A phenylalanine on one of the target's helices offers a broad, greasy ring right beside a run of acidic side chains. It belongs to a bacterial DUF5615 domain-containing protein, and the binder facing it is a 113-residue nanobody.

Target sequence: MDEEVILSHLEALAHSLGIKVRYEDLAGETAFSAGGLCRIKNQQVIIVNERAPVREKTRTLAKALSRFDLNQVYIRPALRDFLEEEREAEV

Starting nanobody: DVQLQASGGGSVQAGGSLRLSCVASQNISIFDLLGWYRQVPGSQRERVALILFGQPSYAGSVEGRFTISRDNAKNSIYLQMNNLKPEDSAVYYCRAVADGSYWGQGTQVTVSS

The predicted pose of the binder on its target:
């Protein structure tokens, strides 16, 4: 089943940008919100709640990646448009 | 260069169903994103449903009620809309994205209570 295809594309994009994606259990004990972009040891890391359903993992990763300057990398136009729409949906 | 023709809109009572169709002027298998968007006058166009890299995705407000699909042989994209509500009233636009981004002209959906 292709239910994680979008997530896989986003993970690959993060890798190509040198951005680490970490899956963490965020239930109740973390100082971070429900996940997102943060800085750890001078490195930008995207934290994704490992207990979240795939749709929520996808949203978290997409929102975080949309905040980077993506103009310097090739991204399939469909994925670029998706990311821009995710960014705009939260503003 | 790619033309999209949307149809199937109309008036229906709340709880009813409609099926929208969008016919492309060329092979839809080349598009990474196929989708439906809607716009109410005075508001921004909002994403309703899309197929991105073959994976369907839905806005929360329509999940469980709407189904996006495609028929590559007919170069067509569909939106099956069930259990329609007055807040679903809008102009619905189809979209296709590959190297360029293309929009249909829209089809009006009106849901009365």
């Amino acid at each position: 089943m292709d239910e994680e295809v979008i997530l896989s594309h986003l993970e690959a994009l993060a890798h190509s940008l040198g951005i680490k994606v970490r899956y963490e259990d965020l239930a109740g004990e973390t100082a971070f919100s429900a996940g997102g972009l943060c800085r750890i040891k001078n490195q930008q890391v995207i934290i994704v709640n490992e207990r979240a359903p795939v749709r929520e993992k996808t949203r978290t990763l997409a929102k975080a990646l949309s905040r980077f300057d993506l103009n310097q990398v090739y991204i399939r136009p469909a994925l670029r448009d998706f990311l821009e729409e995710e960014r705009e949906a939260e503003v | 260069d790619v033309q999209l023709q949307a149809s199937g809109g109309g008036s229906v009572q709340a709880g009813g169903s409609l099926r929208l169709s969008c016919v492309a002027s060329q092979n839809i298998s080349i598009f990474d994103l196929l989708g439906w968007y809607r716009q109410v006058p005075g508001s921004q166009r909002e994403r309703v449903a899309l197929i991105l890299f073959g994976q369907p995705s839905y806005a929360g407000s329509v999940e469980g009620r709407f189904t996006i699909s495609r028929d590559n042989a007919k170069n067509s994209i569909y939106l099956q809309m069930n259990n329609l509500k007055p807040e679903d009233s809008a102009v619905y636009y189809c979209r296709a994205v590959a190297d360029g981004s293309y929009w249909g002209q829209g089809t009006q959906v009106t849901v009365s209570s």

Residues are numbered sequentially along each chain, not by an antibody scheme. All structures and binding effects here are computed predictions, and none has been measured.

That phenylalanine is the target's Phe82, and its acidic neighbours are Asp81, Glu85 and Glu86. The nanobody's framework and CDR3 meet these charges, while CDR2 reaches across to Val5, Ile6 and His9 on the target's first helix. Each mutant carries one replacement and is compared with the running best, initially the starting design.

## Ser57Leu

The binder's Ser57, in CDR2, makes no lasting contact with the target. The complex with Ser57Leu is predicted to be tighter than with the running best. Leucine rests against the target's Ile6 and Phe82, probably covering nonpolar surface that the small, polar serine leaves open. Leu57 is carried forward.

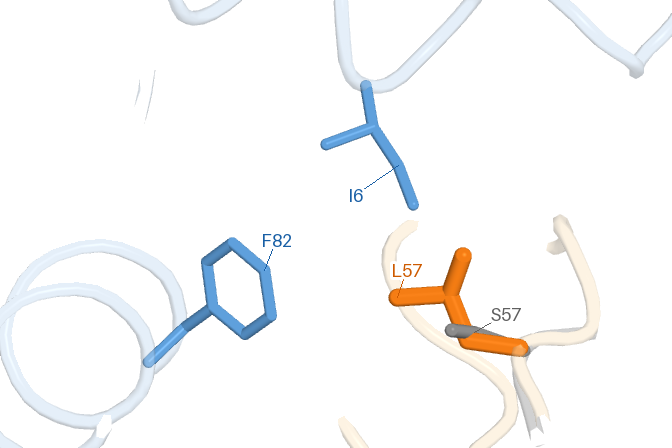
Ser57Leu beside the target's Ile6 and Phe82, with the old side chain in gray, the new one in orange and target residues in blue. Only one of the repeated predictions is pictured each time, with dashes for its possible hydrogen bonds; the description keeps to bonds found in a majority of the models.

## Phe53Pro

Also in CDR2, Phe53 nestles among the target's Val5, His9, Arg76 and Leu79. Predicted affinity after Phe53Pro stands below that of the running best. The nanobody adopts a different pose, with proline against the target's Ala12 and Ser16. Losing the aromatic ring and constraining the backbone may both contribute. Phe53 stays.

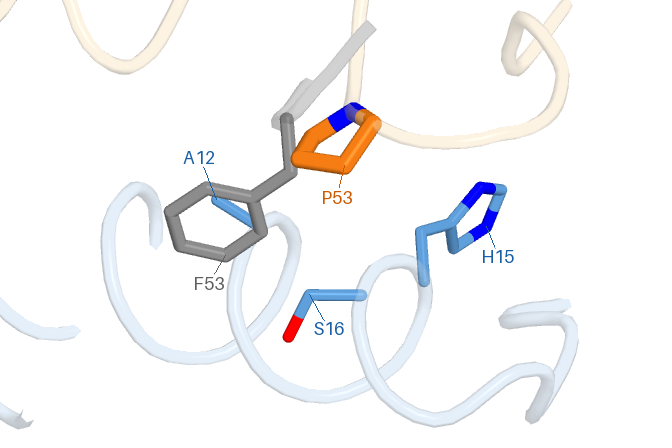
Phe53Pro with the target's Ala12, His15 and Ser16, the old binder laid onto the new pose.

## Phe53His

Histidine puts a smaller ring in place of the one lying against the target's Val5, His9, Arg76 and Leu79. The computed outcome for Phe53His, relative to the running best, is a large loss. No reliable binding arrangement emerges, so there are no new contacts to interpret. Histidine may be too small and polar for this spot.

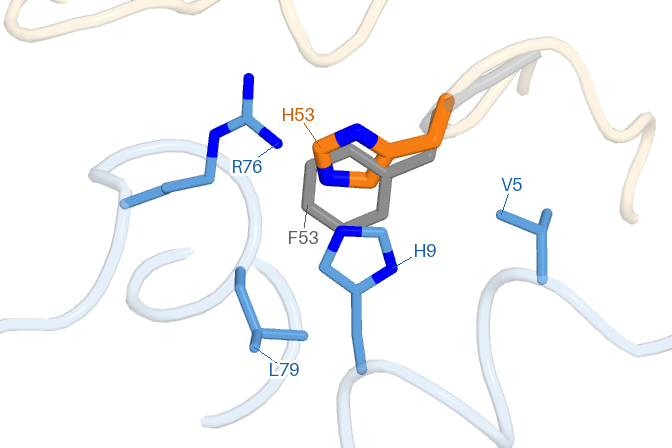
Phe53His laid onto the earlier design's pose, with the target's Val5, His9, Arg76 and Leu79.

## Phe53Val

Valine offers the same cluster of target residues a short, purely nonpolar side chain. Phe53Val is predicted to be a major setback. Again the nanobody cannot be placed with confidence. Valine plausibly lacks the reach to span from the target's first helix to Leu79.

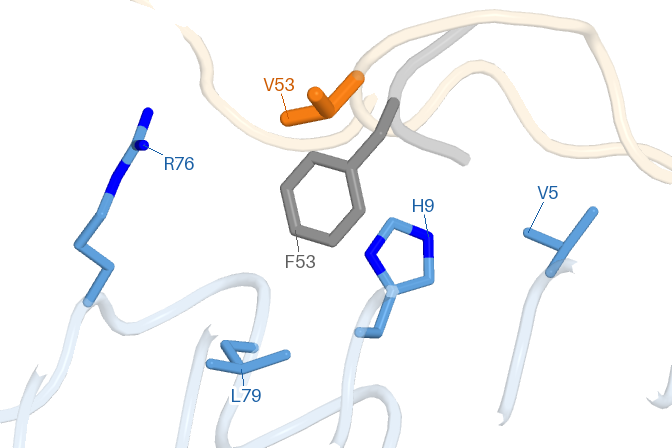
Phe53Val with the target's Val5, His9, Arg76 and Leu79.

## Phe53Met

Methionine, long and flexible, is the next replacement for the ring in this cluster. The predicted call on Phe53Met is that it sharply reduces binding. It touches the target's Ile6, Arg76 and Leu79 but misses Val5 and His9, and the binder's Gln55 loses its hydrogen bond to the Ile6 backbone. Length seems a poor substitute for a broad, flat face.

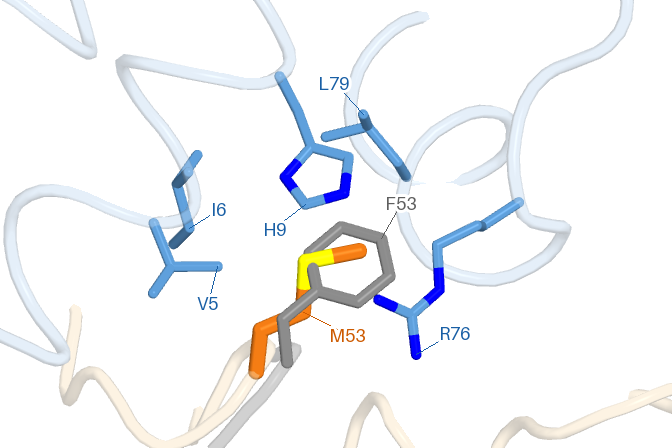
Phe53Met with the target's Val5, Ile6, His9, Arg76 and Leu79.

## Asp99Phe

Asp99, in CDR3, only grazes the target's Pro77. The modelled complex with Asp99Phe is about as tight as with the running best. Phenylalanine also just skims Pro77, although the binder's Arg47 gains a hydrogen bond to the backbone of the target's Phe82. The ring apparently finds little to cover here, and Asp99 stays.

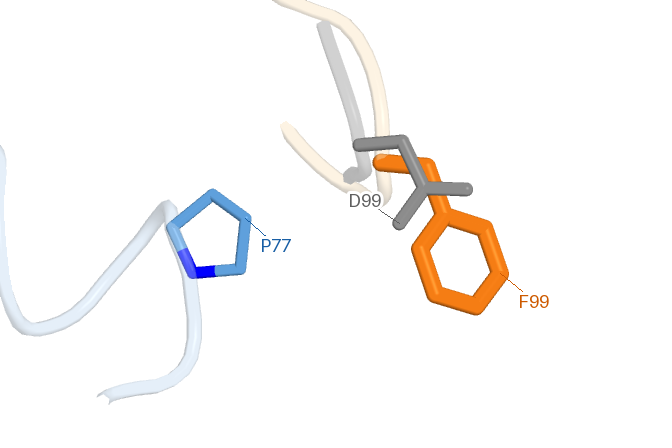
Asp99Phe near the target's Pro77.

## Arg95Asn

The binder's Arg95, in CDR3, lies against the target's Asp81 and forms salt bridges with both Asp81 and Glu85. Expected affinity after Arg95Asn stands far below that of the running best. Asparagine keeps no stable hold on the target, and the pose shifts. The binder's Tyr37 and Arg47 lose their hydrogen bond and salt bridge to Glu85, and its Phe53 leaves the target's Val5. Arginine's reach and positive charge appear to hold a wider network in register, so it stays.

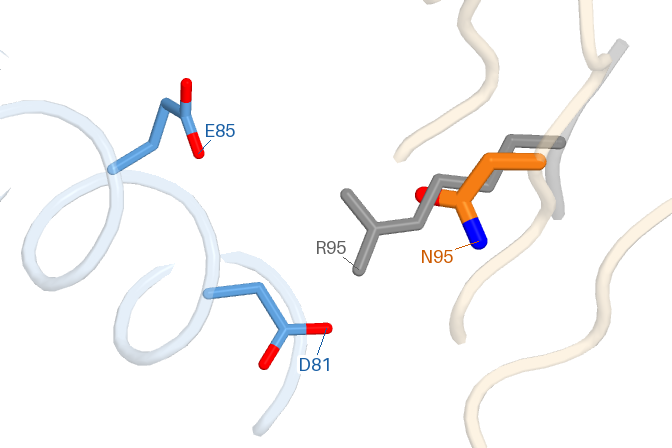
Arg95Asn with the target's Asp81 and Glu85.

## Gln55Ala

Gln55, in CDR2, hydrogen-bonds to the backbone of the target's Glu3, Val5 and Ile6, and leans on Glu3 and Ile6. The predicted outcome for Gln55Ala, set against the running best, is a wash. Alanine touches the target's Asp2 and Ile6 and makes none of those bonds. They may be worth little overall, since water can satisfy the same groups. Gln55 is retained.

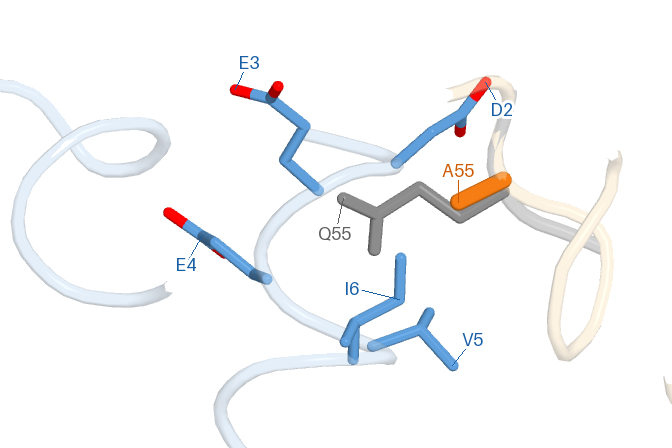
Gln55Ala beside the target's Asp2, Glu3, Glu4, Val5 and Ile6.

## Leu50Val

The binder's Leu50, in CDR2, sits against the target's Phe82. Leu50Val is predicted to make little difference. The shorter valine falls out of regular contact, perhaps cheaply because the binder's Arg47, Leu52 and Leu57 also cover that ring. Leu50 stays.

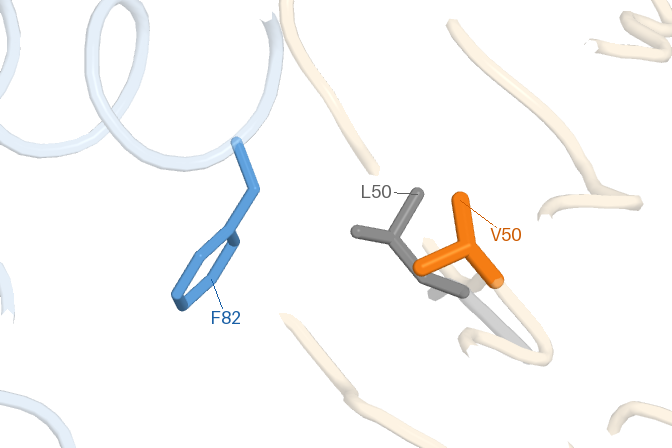
Leu50Val near the target's Phe82.

## Phe53Ile

Isoleucine brings a branched, nonpolar side chain to Phe53's place among the target's Val5, His9, Arg76 and Leu79. The prediction for Phe53Ile is that it greatly weakens binding. It meets the target's Ile6, His9 and Arg76 but not Val5 or Leu79. The binder's Leu57 also slips off Ile6, though its Arg47 gains the hydrogen bond to the target's Phe82 backbone. As with valine and methionine, greasiness without the ring's shape seems insufficient.

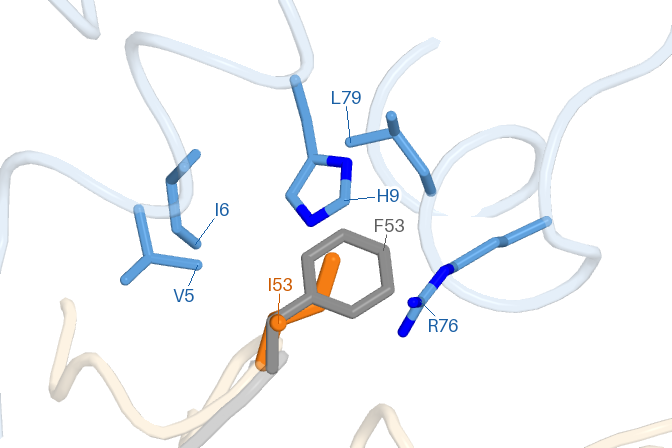
Phe53Ile with the target's Val5, Ile6, His9, Arg76 and Leu79.

## Gln55Leu

Leucine is similar in size to the binder's Gln55 but cannot make its hydrogen bonds to the backbone of the target's Glu3, Val5 and Ile6. The complex with Gln55Leu is computed to be tighter than with the running best. Leucine keeps contact with Glu3 and Ile6 and extends to the target's Val54, Arg55 and Thr58.

Nearby, the binder's Phe53 picks up Ile6, its Leu57 trades Ile6 for Arg55, and its Arg47 bonds to the target's Phe82 backbone. Since removing the amide with alanine is predicted to be neutral, the gain probably comes from nonpolar bulk bridging the target's helices. Leu55 joins Leu57 in the running best.

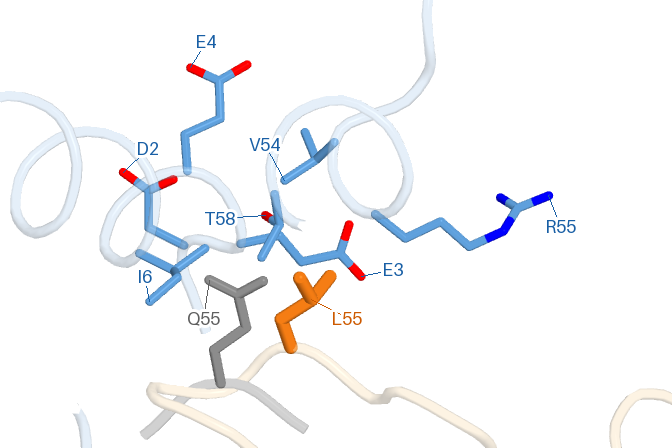
Gln55Leu with the target's Asp2, Glu3, Glu4, Ile6, Val54, Arg55 and Thr58.

## Gly54Leu

The binder's Gly54, between Phe53 and Leu55, brushes the target's Met1 and Glu3. Predicted affinity after Gly54Leu stands far below that of the running best. The mutant has no dependable bound pose, leaving the cause uncertain. Glycine may allow a turn in CDR2 that other residues find strained.

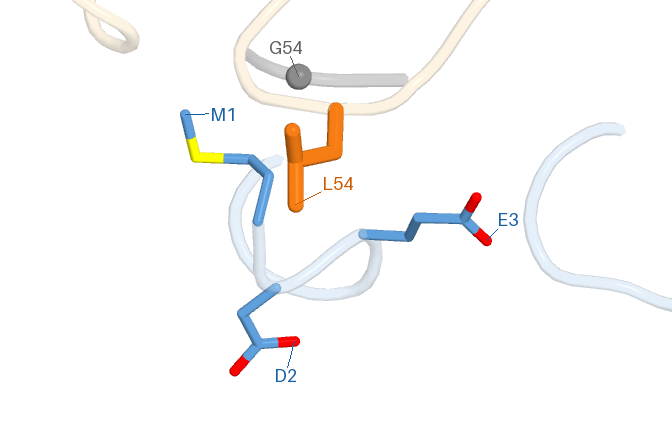
Gly54Leu laid onto the earlier design's pose, with the target's Met1, Asp2 and Glu3.

## Gly54Ile

Isoleucine, which branches closer to the backbone, replaces the same glycine at the fringe of the target's Met1 and Glu3. The modelled outcome for Gly54Ile, compared with the running best, is a heavy loss. Its placement on the target is uncertain too. Backbone strain or simple crowding could explain both mutants, and Gly54 stays.

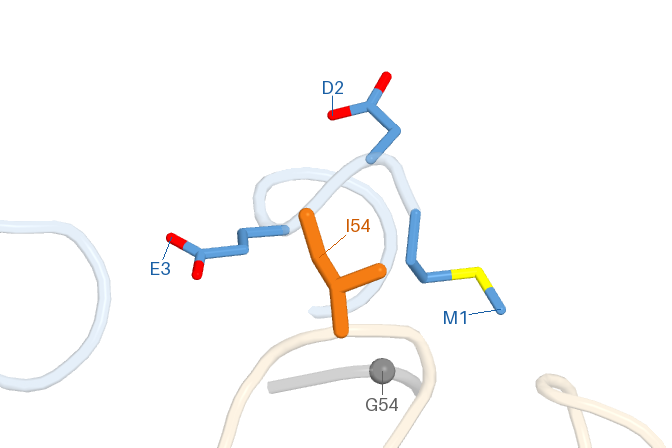
Gly54Ile laid onto the earlier design's pose, with the target's Met1, Asp2 and Glu3.

## Tyr58Leu

Tyr58, in CDR2, uses its backbone to hydrogen-bond with the target's Arg59. Tyr58Leu is expected to be a wash. The bond survives, as suits a main-chain interaction, while the binder's Arg95 loses its close packing against the target's Asp81. Tyr58 remains.

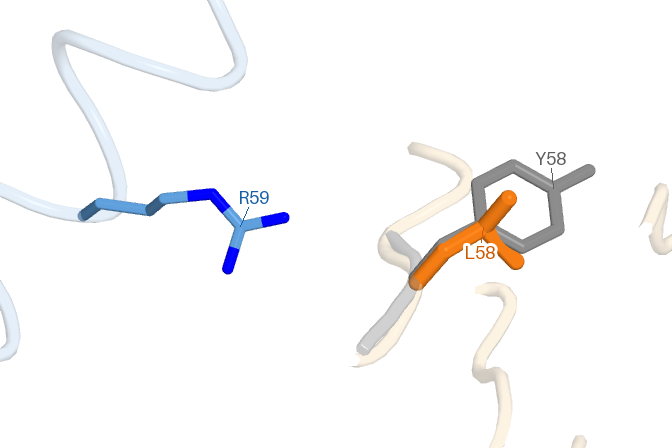
Tyr58Leu beside the target's Arg59.

## Phe53Tyr

Tyrosine adds a hydroxyl to Phe53, which now touches the target's Val5, Ile6, His9, Arg76 and Leu79. The predicted call on Phe53Tyr is that it leaves binding about the same. Tyrosine holds on to Val5, Ile6 and His9, gives up Leu79 and hydrogen-bonds to Arg76. Keeping the six-membered ring seems to be what matters, with the new bond perhaps offsetting the lost packing. Phe53 is kept.

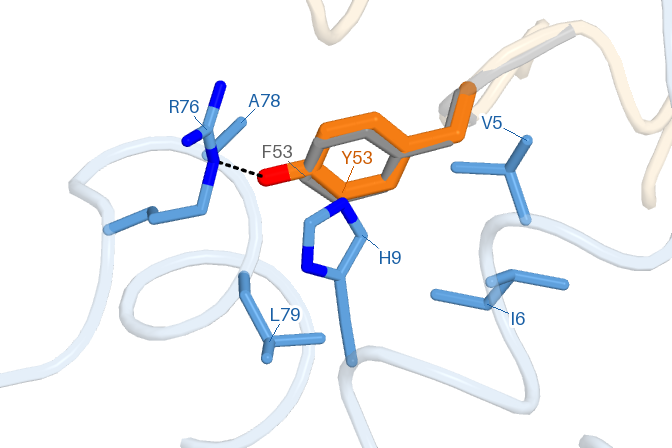
Phe53Tyr with the target's Val5, Ile6, His9, Arg76, Ala78 and Leu79.

## Leu57Phe

The binder's Leu57 currently lies against the target's Arg55 and Phe82. The complex with Leu57Phe is predicted to be much looser than with the running best. Phenylalanine keeps both contacts and adds the target's Ile6 and Thr58, and the backbone of the binder's Pro56 bonds to Arg55.

However, the binder's Leu55 loses the target's Ile6 and Val54, and its Arg47 loses the bond to the Phe82 backbone. The ring appears to crowd out its neighbours in a space that leucine fits. Leu57 stays.

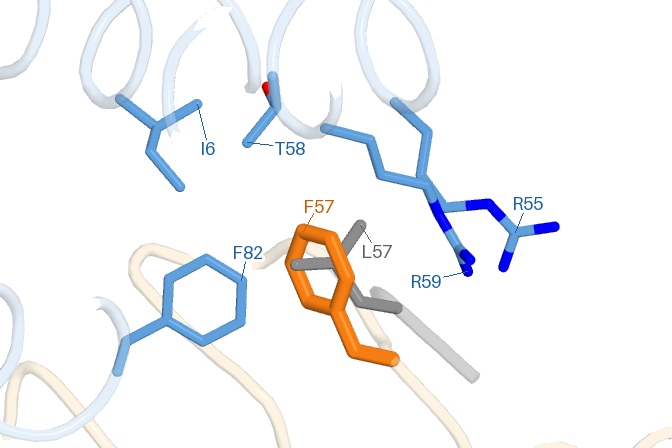
Leu57Phe with the target's Ile6, Arg55, Thr58, Arg59 and Phe82.

## Leu33Met

Leu33, in CDR1, has only a glancing contact with the target's Ala78 in the running best. Computed affinity after Leu33Met stands roughly level with that of the running best. Methionine skims the target's Ala78, Asp81 and Phe82, seemingly too lightly to matter. It is not adopted.

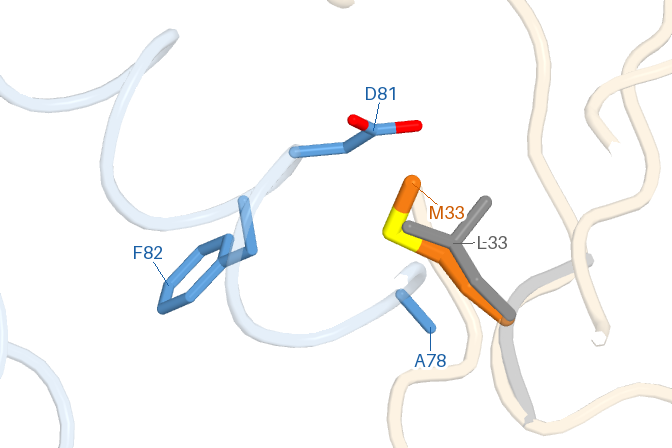
Leu33Met near the target's Ala78, Asp81 and Phe82.

## Ala98His

Ala98, in CDR3, hovers at the edge of the target's Pro77 and Ala78. The predicted outcome for Ala98His, measured against the running best, is essentially no change. Histidine makes the same faint contacts, suggesting that its extra bulk mostly meets solvent. Ala98 stays.

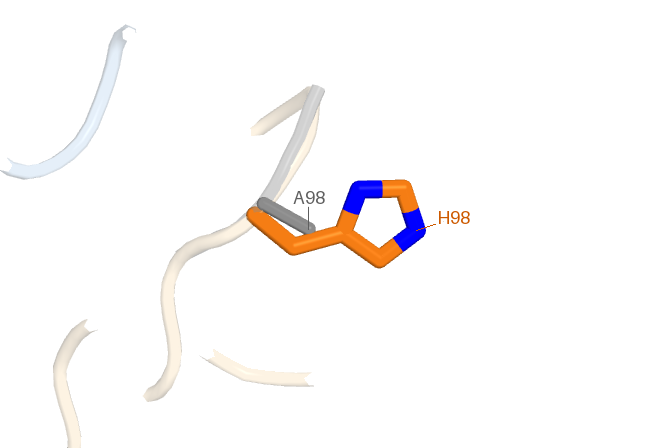
Ala98His, with no target residue close enough to be drawn.

## Tyr58Gln

Glutamine puts a flexible, polar side chain at Tyr58, whose backbone bonds to the target's Arg59. Tyr58Gln is predicted to be neither an improvement nor a setback. The bond persists, as it does with leucine, so the side chain seems to matter little. Tyr58 is retained.

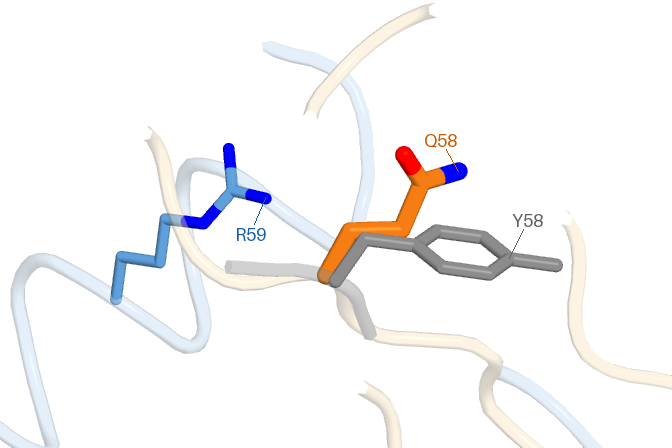
Tyr58Gln beside the target's Arg59.

## What this target wants

The best design overall is Gln55Leu/Ser57Leu. It is predicted to bind far better than the starting nanobody, with moderate confidence in the modelled interface.

Final sequence: DVQLQASGGGSVQAGGSLRLSCVASQNISIFDLLGWYRQVPGSQRERVALILFGLPLYAGSVEGRFTISRDNAKNSIYLQMNNLKPEDSAVYYCRAVADGSYWGQGTQVTVSS

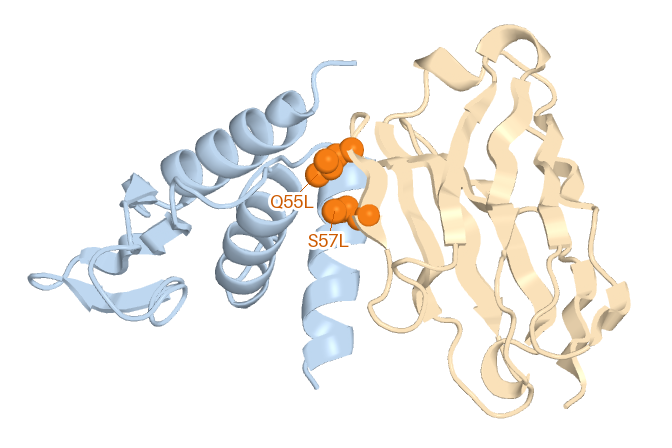
The whole final complex, with the target in pale blue, the binder in pale orange and the side chains that differ from the start as orange spheres.

The predictions favor a closely fitted, nonpolar CDR2. Binder position 53 wants phenylalanine or tyrosine against the target's first helix and Arg76. Leucine at binder position 55 bridges the target's Ile6 to Val54, Arg55 and Thr58, while leucine at 57 joins the binder's Leu52 in covering the target's Phe82.

They also favor keeping the binder's Arg95 opposite the target's Asp81 and Glu85. Other modelled contacts go untested by replacement: the binder's Arg47 pairs with Glu85 and Glu86, Tyr37 with Glu85, Asp32 with Arg76 and Glu63 with Arg55, while its Val97 rests on Pro77 and Ala78.

The changes predicted to hurt are aliphatic side chains, proline or histidine at binder position 53, bulk in place of Gly54, phenylalanine at 57 and asparagine at 95. Positions 33, 50, 58, 98 and 99 tolerate the replacements tried but show no predicted gain. Added nonpolar bulk is favored only where it reaches the target without displacing its neighbours.